The binder covers a patch of a cyclic nucleotide-binding domain-containing protein from Flavobacteriaceae, where exposed hydrophobic side chains near the N-terminus lie beside several lysines and a loop carrying a phenylalanine. All structures and changes in binding described here come from computation, and none from experiment.

The target sequence is: MKNKKVYLSLFFLEKIAPLSSELKQFFQSNITTHIYKKGTVLNESGQLCDSLYFIKKGMIRGYHVIEAKEITTWISIDNELVTSITGFFKNENARETMQTLEDTAVECISYDNLQKALALFPEMNQIFTALLIEYYIHAENRTLLSRIPSAKGRFHYFLETGNKFLLNRTPHKYLASMLNIRPETFSRILKDYNRED

The starting design, an 80-residue minibinder, is: MTLEEFFELYSEDLSEDSRKKALKFFKKFLKLLKNSKEFREAVKAGDQEKAVELMGFGESEQSLYGDFSAFYQFAHNYLK

In silico complex, binder last:
């Protein structure tokens, strides 16, 4: 029965604003669920990213390949909404690749269905505005982090502004890439950090 | 819907290994709800940070944060 499916993304959205019964029903009819194995490419750079993903459980990164080198720009885990920002919200080809770093279960809505929700349900304006503000704040934090000259400084800024669960859960090479820290330097910084607790 | 019925529906999307770990953690969550007034009040009030603190995640439990968030959010919505 369709109405027996539990969508965690609806609980997430209700923290931002109350959802009408009609909007809940719209999402229940249009959200899809997927399970991806670790290492699955959800969207490649240059392809249209047509989906907004809520991570029920798992880990997804966004990365670029520049001069044959992978540069991780973000990593997200459980209870977070993710997409290729440069592509999804403009309905354009994505500039980054999205990839799972764990077996990952998601709830998805398409661009078209998000646009329908925005057009049909007034409470979606508050929700969408709050989400965009959060994405903007995350982008600002990444910009500031990239301007910090020392590896140890970038690591500490991440601790203040990022999700601490990443430290013990993420393969170190991706976290080091995201912080623009060489792997051996990251290992040393993390070892020193763990000794101070 | 009871918390147990919620868990059955929530866990349908999990791999067998993940479901086993989530079930063990769910039992820990239920036990804490039953036995700790402080935890029940944190869940009721929507104080997720306090609830996380009281749950006490060990290093081997870091991958269960998503499961906790699901259990917590459901319990909050039904206890408030």
């Amino acid at each position: 029965m369709k109405n027996k499916k539990v969508y965690l993304s609806l609980f997430f959205l209700e923290k931002i604003a109350p959802l009408s019964s009609e909007l809940k029903q719209f999402f229940q009819s249009n959200i899809t669920t997927h399970i991806y194995k670790k290492g699955t490419v959800l969207n490649e750079s240059g392809q249209l990213c047509d989906s907004l993903y809520f991570i029920k459980k798992g880990m997804i990164r966004g990365y670029h390949v520049i001069e044959a080198k992978e540069i991780t720009t973000w990593i997200s885990i459980d209870n977070e909404l993710v997409t290729s920002i440069t592509g999804f919200f403009k309905n354009e080809n994505a500039r980054e690749t999205m990839q799972t770093l764990e077996d990952t279960a998601v709830e998805c809505i398409s661009y078209d269905n998000l646009q329908k929700a925005l057009a049909l349900f007034p409470e979606m304006n508050q929700i969408f505005t709050a989400l965009l503000i959060e994405y903007y704040i995350h982008a600002e934090n990444r910009t500031l982090l990239s301007r910090i000259p020392s590896a140890k400084g970038r690591f500490h800024y991440f601790l203040e502004t990022g999700n601490k669960f990443l430290l013990n859960r993420t393969p170190h090479k991706y976290l080091a890439s995201m912080l623009n820290i060489r792997p051996e330097t990251f290992s040393r910084i993390l070892k020193d950090y763990n000794r101070e607790d | 819907m009871t918390l147990e019925e919620f868990f059955e529906l929530y866990s349908e999307d999990l791999s067998e290994d993940s479901r086993k770990k989530a079930l063990k953690f769910f039992k820990k969550f239920l036990k804490l709800l039953k036995n700790s007034k402080e935890f029940r009040e944190a869940v009721k009030a929507g104080d997720q940070e306090k609830a996380v603190e009281l749950m006490g995640f060990g290093e081997s439990e870091q991958s269960l944060y998503g499961d906790f968030s699901a259990f917590y959010q459901f319990a909050h919505n039904y206890l408030k």

In the starting model, binder helix 1 meets target K5, V6, L8 and K56, while helix 5 runs across target L8, F11, K57, D78, N79 and F165. Every swap is made in the binder, and each variant is compared with the baseline, the best design up to that point.

The first variant, Q48K, replaces a helix 4 glutamine that only grazes target K15. It comes out behind in the prediction. No reliable pose emerges, although repulsion between the two lysines is a plausible cause.

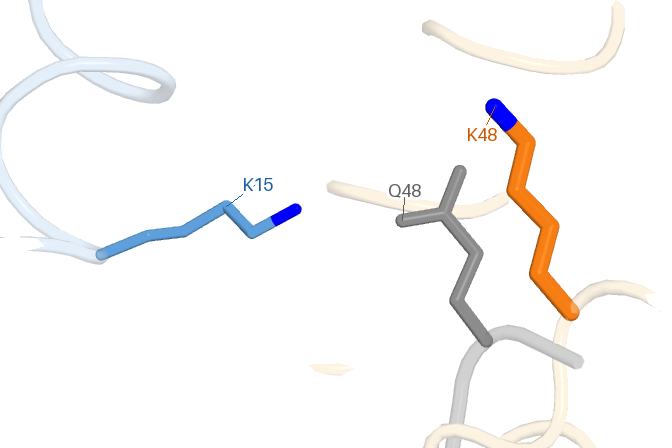
Q48K is shown near target K15, with the old side chain gray, the new one orange and the target residue blue. The close-ups each come from a single predicted structure, whose polar contacts are dashed; some don't hold up in repeat predictions, and the text doesn't count them.

F6R alters a helix 1 phenylalanine resting on target V6 and L8. The swap is predicted to impair binding. The binder can no longer be placed with confidence, probably because a charged group is a poor partner for these aliphatic side chains.

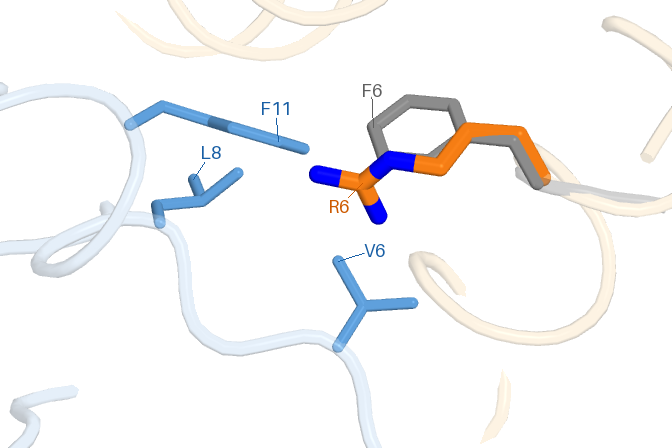
F6R is overlaid on the baseline pose beside target V6, L8 and F11.

One turn along, Y10E replaces a tyrosine lying against target L8 and K56. This variant underperforms in silico, and its pose is uncertain. Glutamate could in principle pair with the lysine, but presumably cannot replace the broad packing surface of the ring.

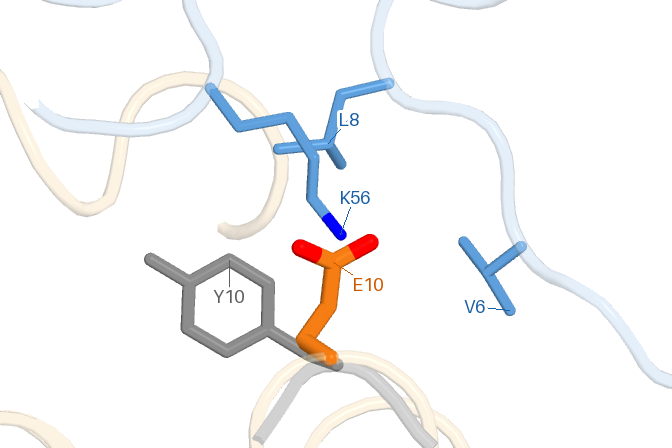
Y10E is overlaid on the baseline pose with target V6, L8 and K56.

Binder D13 forms salt bridges with target K5 and K56, and D13M makes it neutral. The swap is expected to hurt. No dependable complex results, which suggests that the negative charge between the lysines matters.

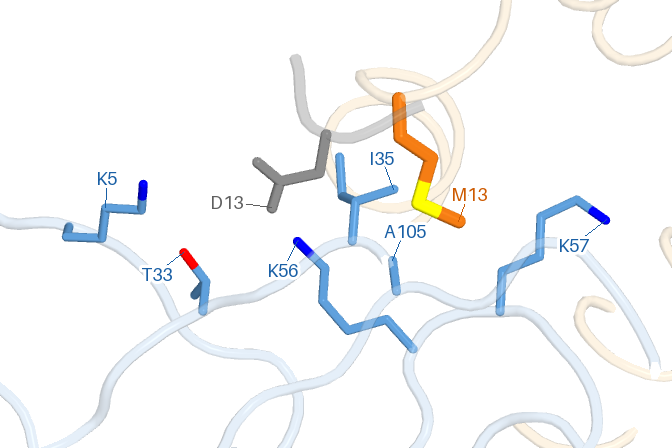
D13M appears among target K5, T33, I35, K56 and K57.

In helix 5, N77F replaces an asparagine that touches target F11. The variant comes out ahead in the prediction and becomes the baseline. The new ring contacts target F11, E14 and K15, and this wider packing apparently outweighs the loss of the salt bridge between binder D13 and target K5.

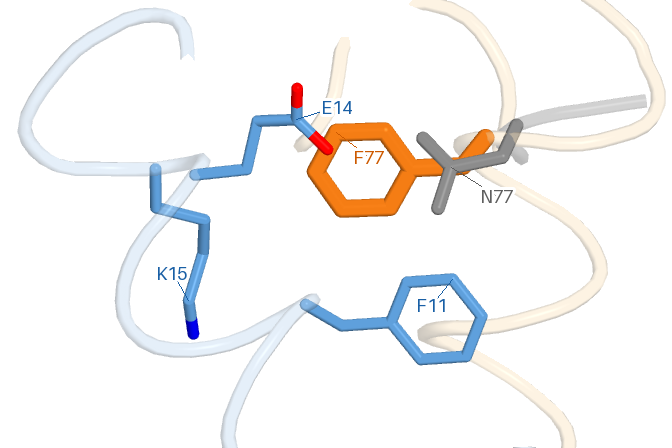
N77F is shown with target F11, E14 and K15.

L64Y enlarges a helix 5 residue in marginal contact with target K57. Predicted binding is essentially unchanged, so the leucine stays. The tyrosine finds no lasting partner on the target, as might be expected of a peripheral position.

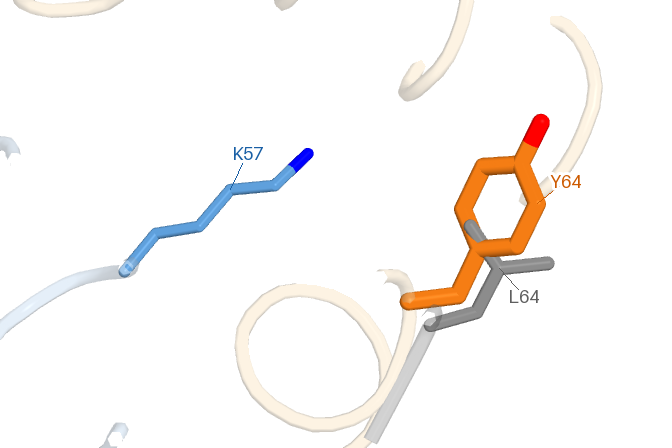
L64Y is shown beside target K57.

The next variant combines F57R, at a loop residue lying on target F165, with Q73F, at a helix 5 glutamine that touches target F11 and hydrogen-bonds to target N79. Together they are predicted to impair binding. The pose is unresolved, and the loss of either the aromatic contact or the polar amide could be responsible.

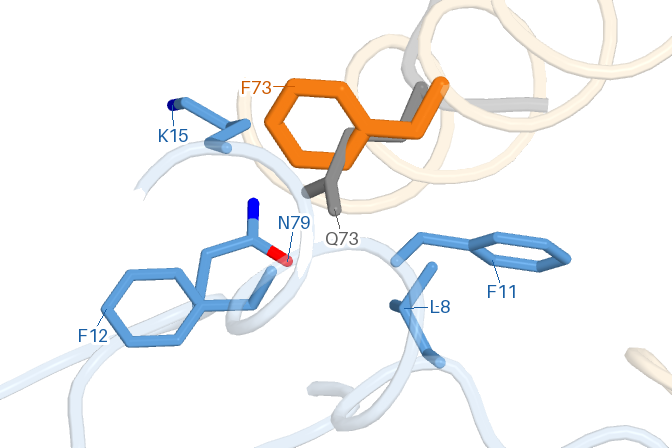
Q73F appears among target L8, F11, K15 and N79.

F57I changes only the binder's loop phenylalanine that meets target F165. It underperforms in silico and gives no trustworthy pose. Since isoleucine is also nonpolar, the size or flatness of the ring may be what counts.

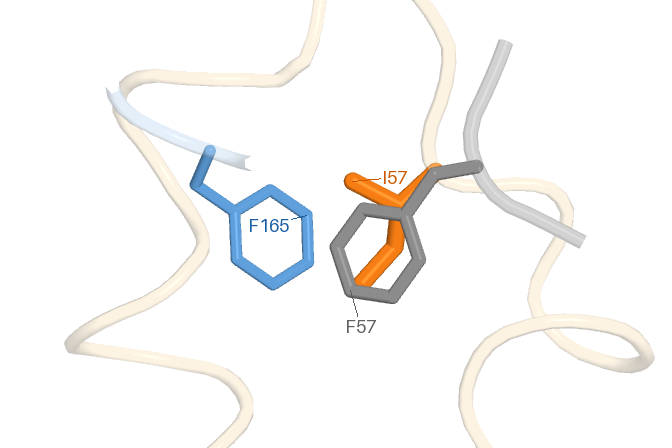
F57I is shown beside target F165.

L9N places an amide where a helix 1 leucine leans on target V6. This swap is predicted to improve binding and is carried forward. The asparagine hydrogen-bonds to the backbone of target K4 and V6 and gains a backbone hydrogen bond with target K5, likely securing the target's N-terminal loop. Nearby, binder D13 recovers its salt bridge to target K5, and binder Y10 adds a backbone hydrogen bond with target K56.

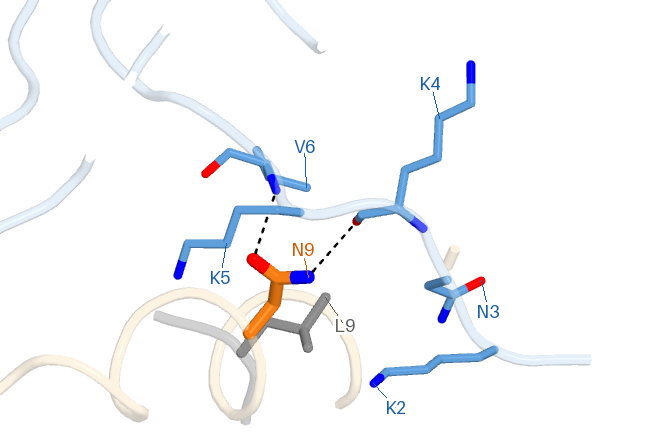
L9N appears alongside target N3, K4, K5 and V6.

D67E and Y78D arrive together in helix 5, where the aspartate pairs with target K57 and the tyrosine touches target F11. The variant comes out behind in the prediction. Binder E67 keeps the salt bridge but approaches the like charge of target D78, while the new aspartate loses contact with the target. Either repulsion or lost packing could explain the result.

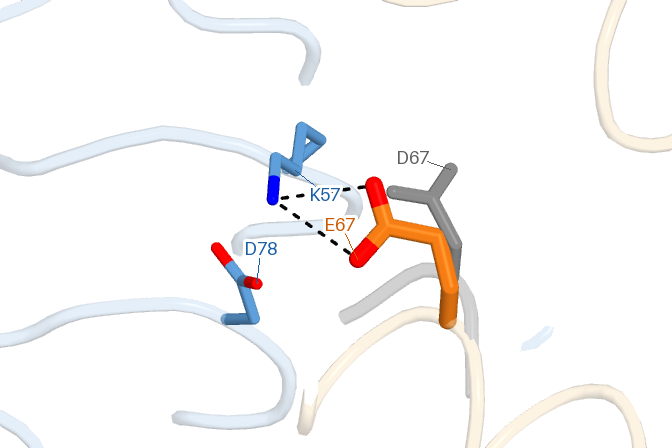
D67E is shown with target K57 and D78.

Another helix 5 pair is G66E, at a glycine whose backbone hydrogen-bonds to target D78, and Q73I, at the glutamine against target F11. This variant falls far behind in the prediction, with no reliable placement. A glutamate may be crowded and repelled so close to an aspartate, but its effect cannot be separated from that of the isoleucine.

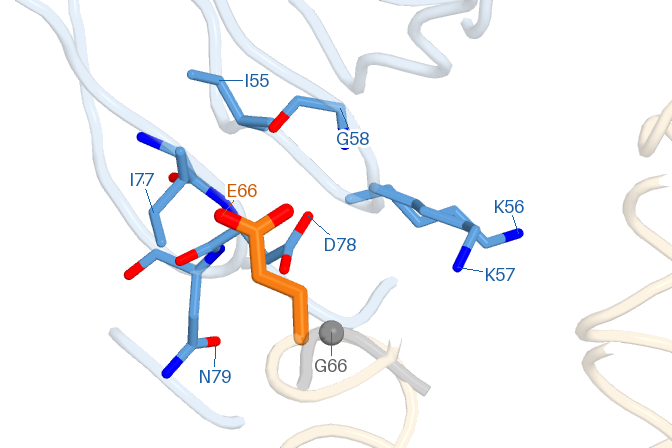
G66E is overlaid on the baseline pose near target K57, I77, D78 and N79.

M1Q replaces the terminal methionine resting on target N3 and V6, while L64T replaces the leucine that skims target K57. The combination is expected to hurt. The glutamine only brushes the target, the threonine makes no stable contact, and binder N9 loses its hydrogen bonds to target K4 and K5. A looser hold on that loop is a possible cause, though neither swap is tested alone.

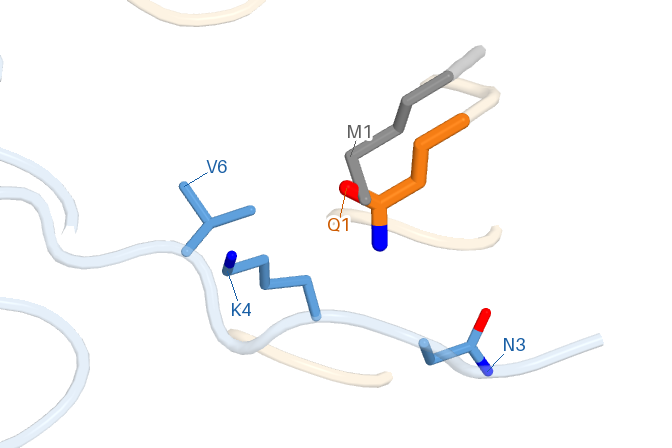
M1Q is shown with target N3, K4 and V6.

V52L, at a helix 4 valine scarcely reaching target F165, is paired with Q73N, which shortens the glutamine on target F11. The variant outperforms the baseline by a wide margin in silico and replaces it. Binder N73 stays against target F11 and hydrogen-bonds to target K15, whereas binder L52 has no persistent target contact. Elsewhere, binder E59 and Q62 gain contacts with target N168 and R169, respectively. The shorter amide offers the more direct explanation, but the leucine may contribute through the binder's internal packing.

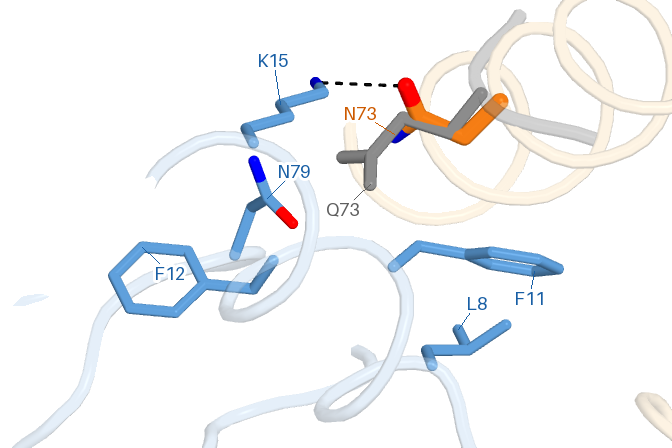
Q73N appears among target L8, F11, K15 and N79.

F77L substitutes an aliphatic side chain for the helix 5 ring lying on target F11. It is predicted to impair binding. Leucine still reaches target F11, but binder N73 no longer does, suggesting that the larger ring better supports the packing around it.

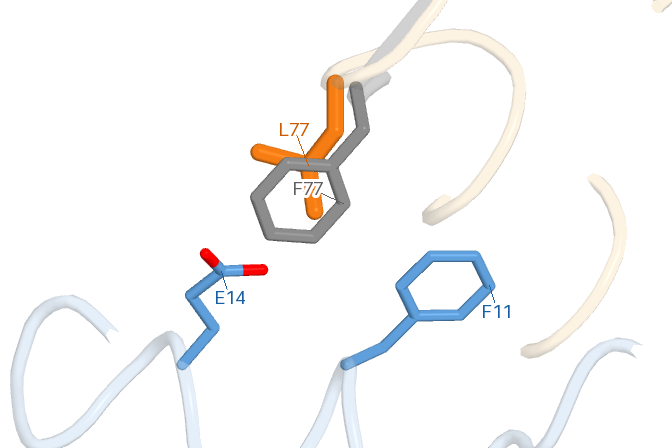
F77L is shown with target F11 and E14.

F6E changes the ring on target V6 and L8, and the accompanying E59I changes a loop residue touching target N168. The variant underperforms severely in silico. Binder I59 keeps its contact, but binder E6 loses target L8, and binder M1 and N9 shed contacts with the target's N-terminal loop. As with F6R, charge on this hydrophobic patch is the likely problem, although E59I may share the blame.

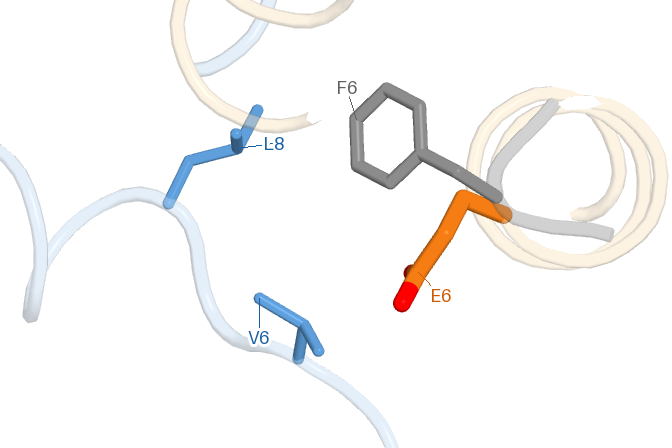
F6E is shown beside target V6 and L8.

Y10F removes the hydroxyl from the tyrosine on target L8 and K56, while D13A trims the aspartate that bridges target K5 and K56 and touches target T33. The pair is expected to hurt greatly and yields no credible pose. Lost salt bridges would agree with the D13M result, but the hydroxyl's role remains unresolved.

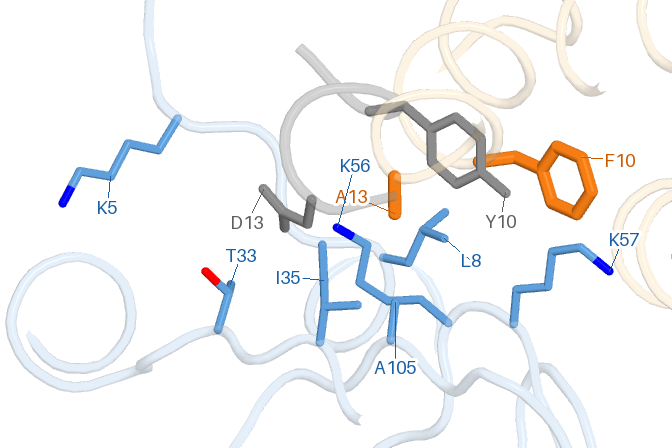
Y10F and D13A appear with target K5, L8, T33 and K56.

S15R lengthens a loop serine at the edge of target D103, and Q62A shortens a helix 5 glutamine that contacts target F165 and makes a backbone hydrogen bond with target R169. The variant comes out ahead in the prediction, and both swaps are kept. Binder R15 forms a salt bridge with target D103, while binder A62 retains both interactions and also nestles against target R169. In addition, binder E49 pairs with target K164, and binder F57 returns to target F165. Charge pairing and a closer fit may both contribute.

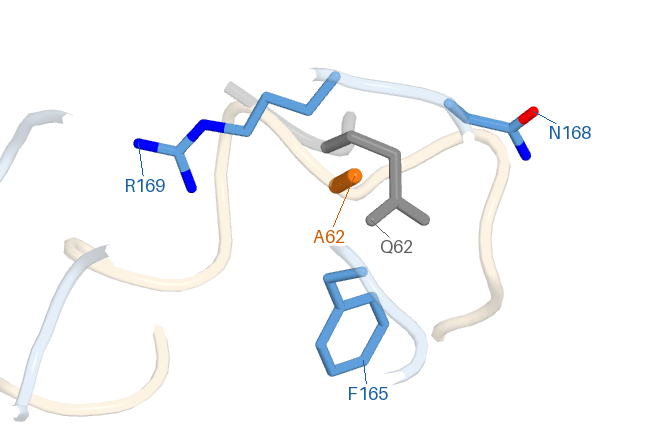
Q62A is shown with target F165, N168 and R169.

The best design overall carries L9N, S15R, V52L, Q62A, Q73N and N77F. It comes out far ahead of the start in the prediction, with a confidently modelled interface.

Its sequence is: MTLEEFFENYSEDLREDSRKKALKFFKKFLKLLKNSKEFREAVKAGDQEKALELMGFGESEASLYGDFSAFYNFAHFYLK

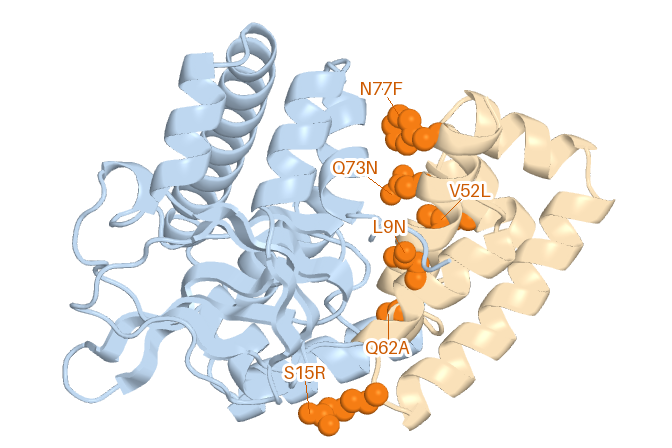
The final complex is shown with the target pale blue, the binder pale orange and the side chains that differ from the start as orange spheres.

Against this target, the predictions favor aromatic side chains over the hydrophobic surface: binder F6 and Y10 around target V6 and L8, binder F74, F77 and Y78 around target F11, and binder F57 on target F165. They also favor short amides at binder positions 9 and 73, which hydrogen-bond to the target's N-terminal backbone and to target K15. Complementary charges complete the modelled interface, with binder D13 between target K5 and K56, binder D67 at target K57, and binder R15 at target D103. Small residues appear to suit binder positions 62 and 66, although the evidence there, as at positions 15, 67, 73 and 78, comes only from paired swaps. The predictions argue against replacing the interface rings with charged or aliphatic groups, neutralizing binder D13, or bringing like charges near target K15 and D78.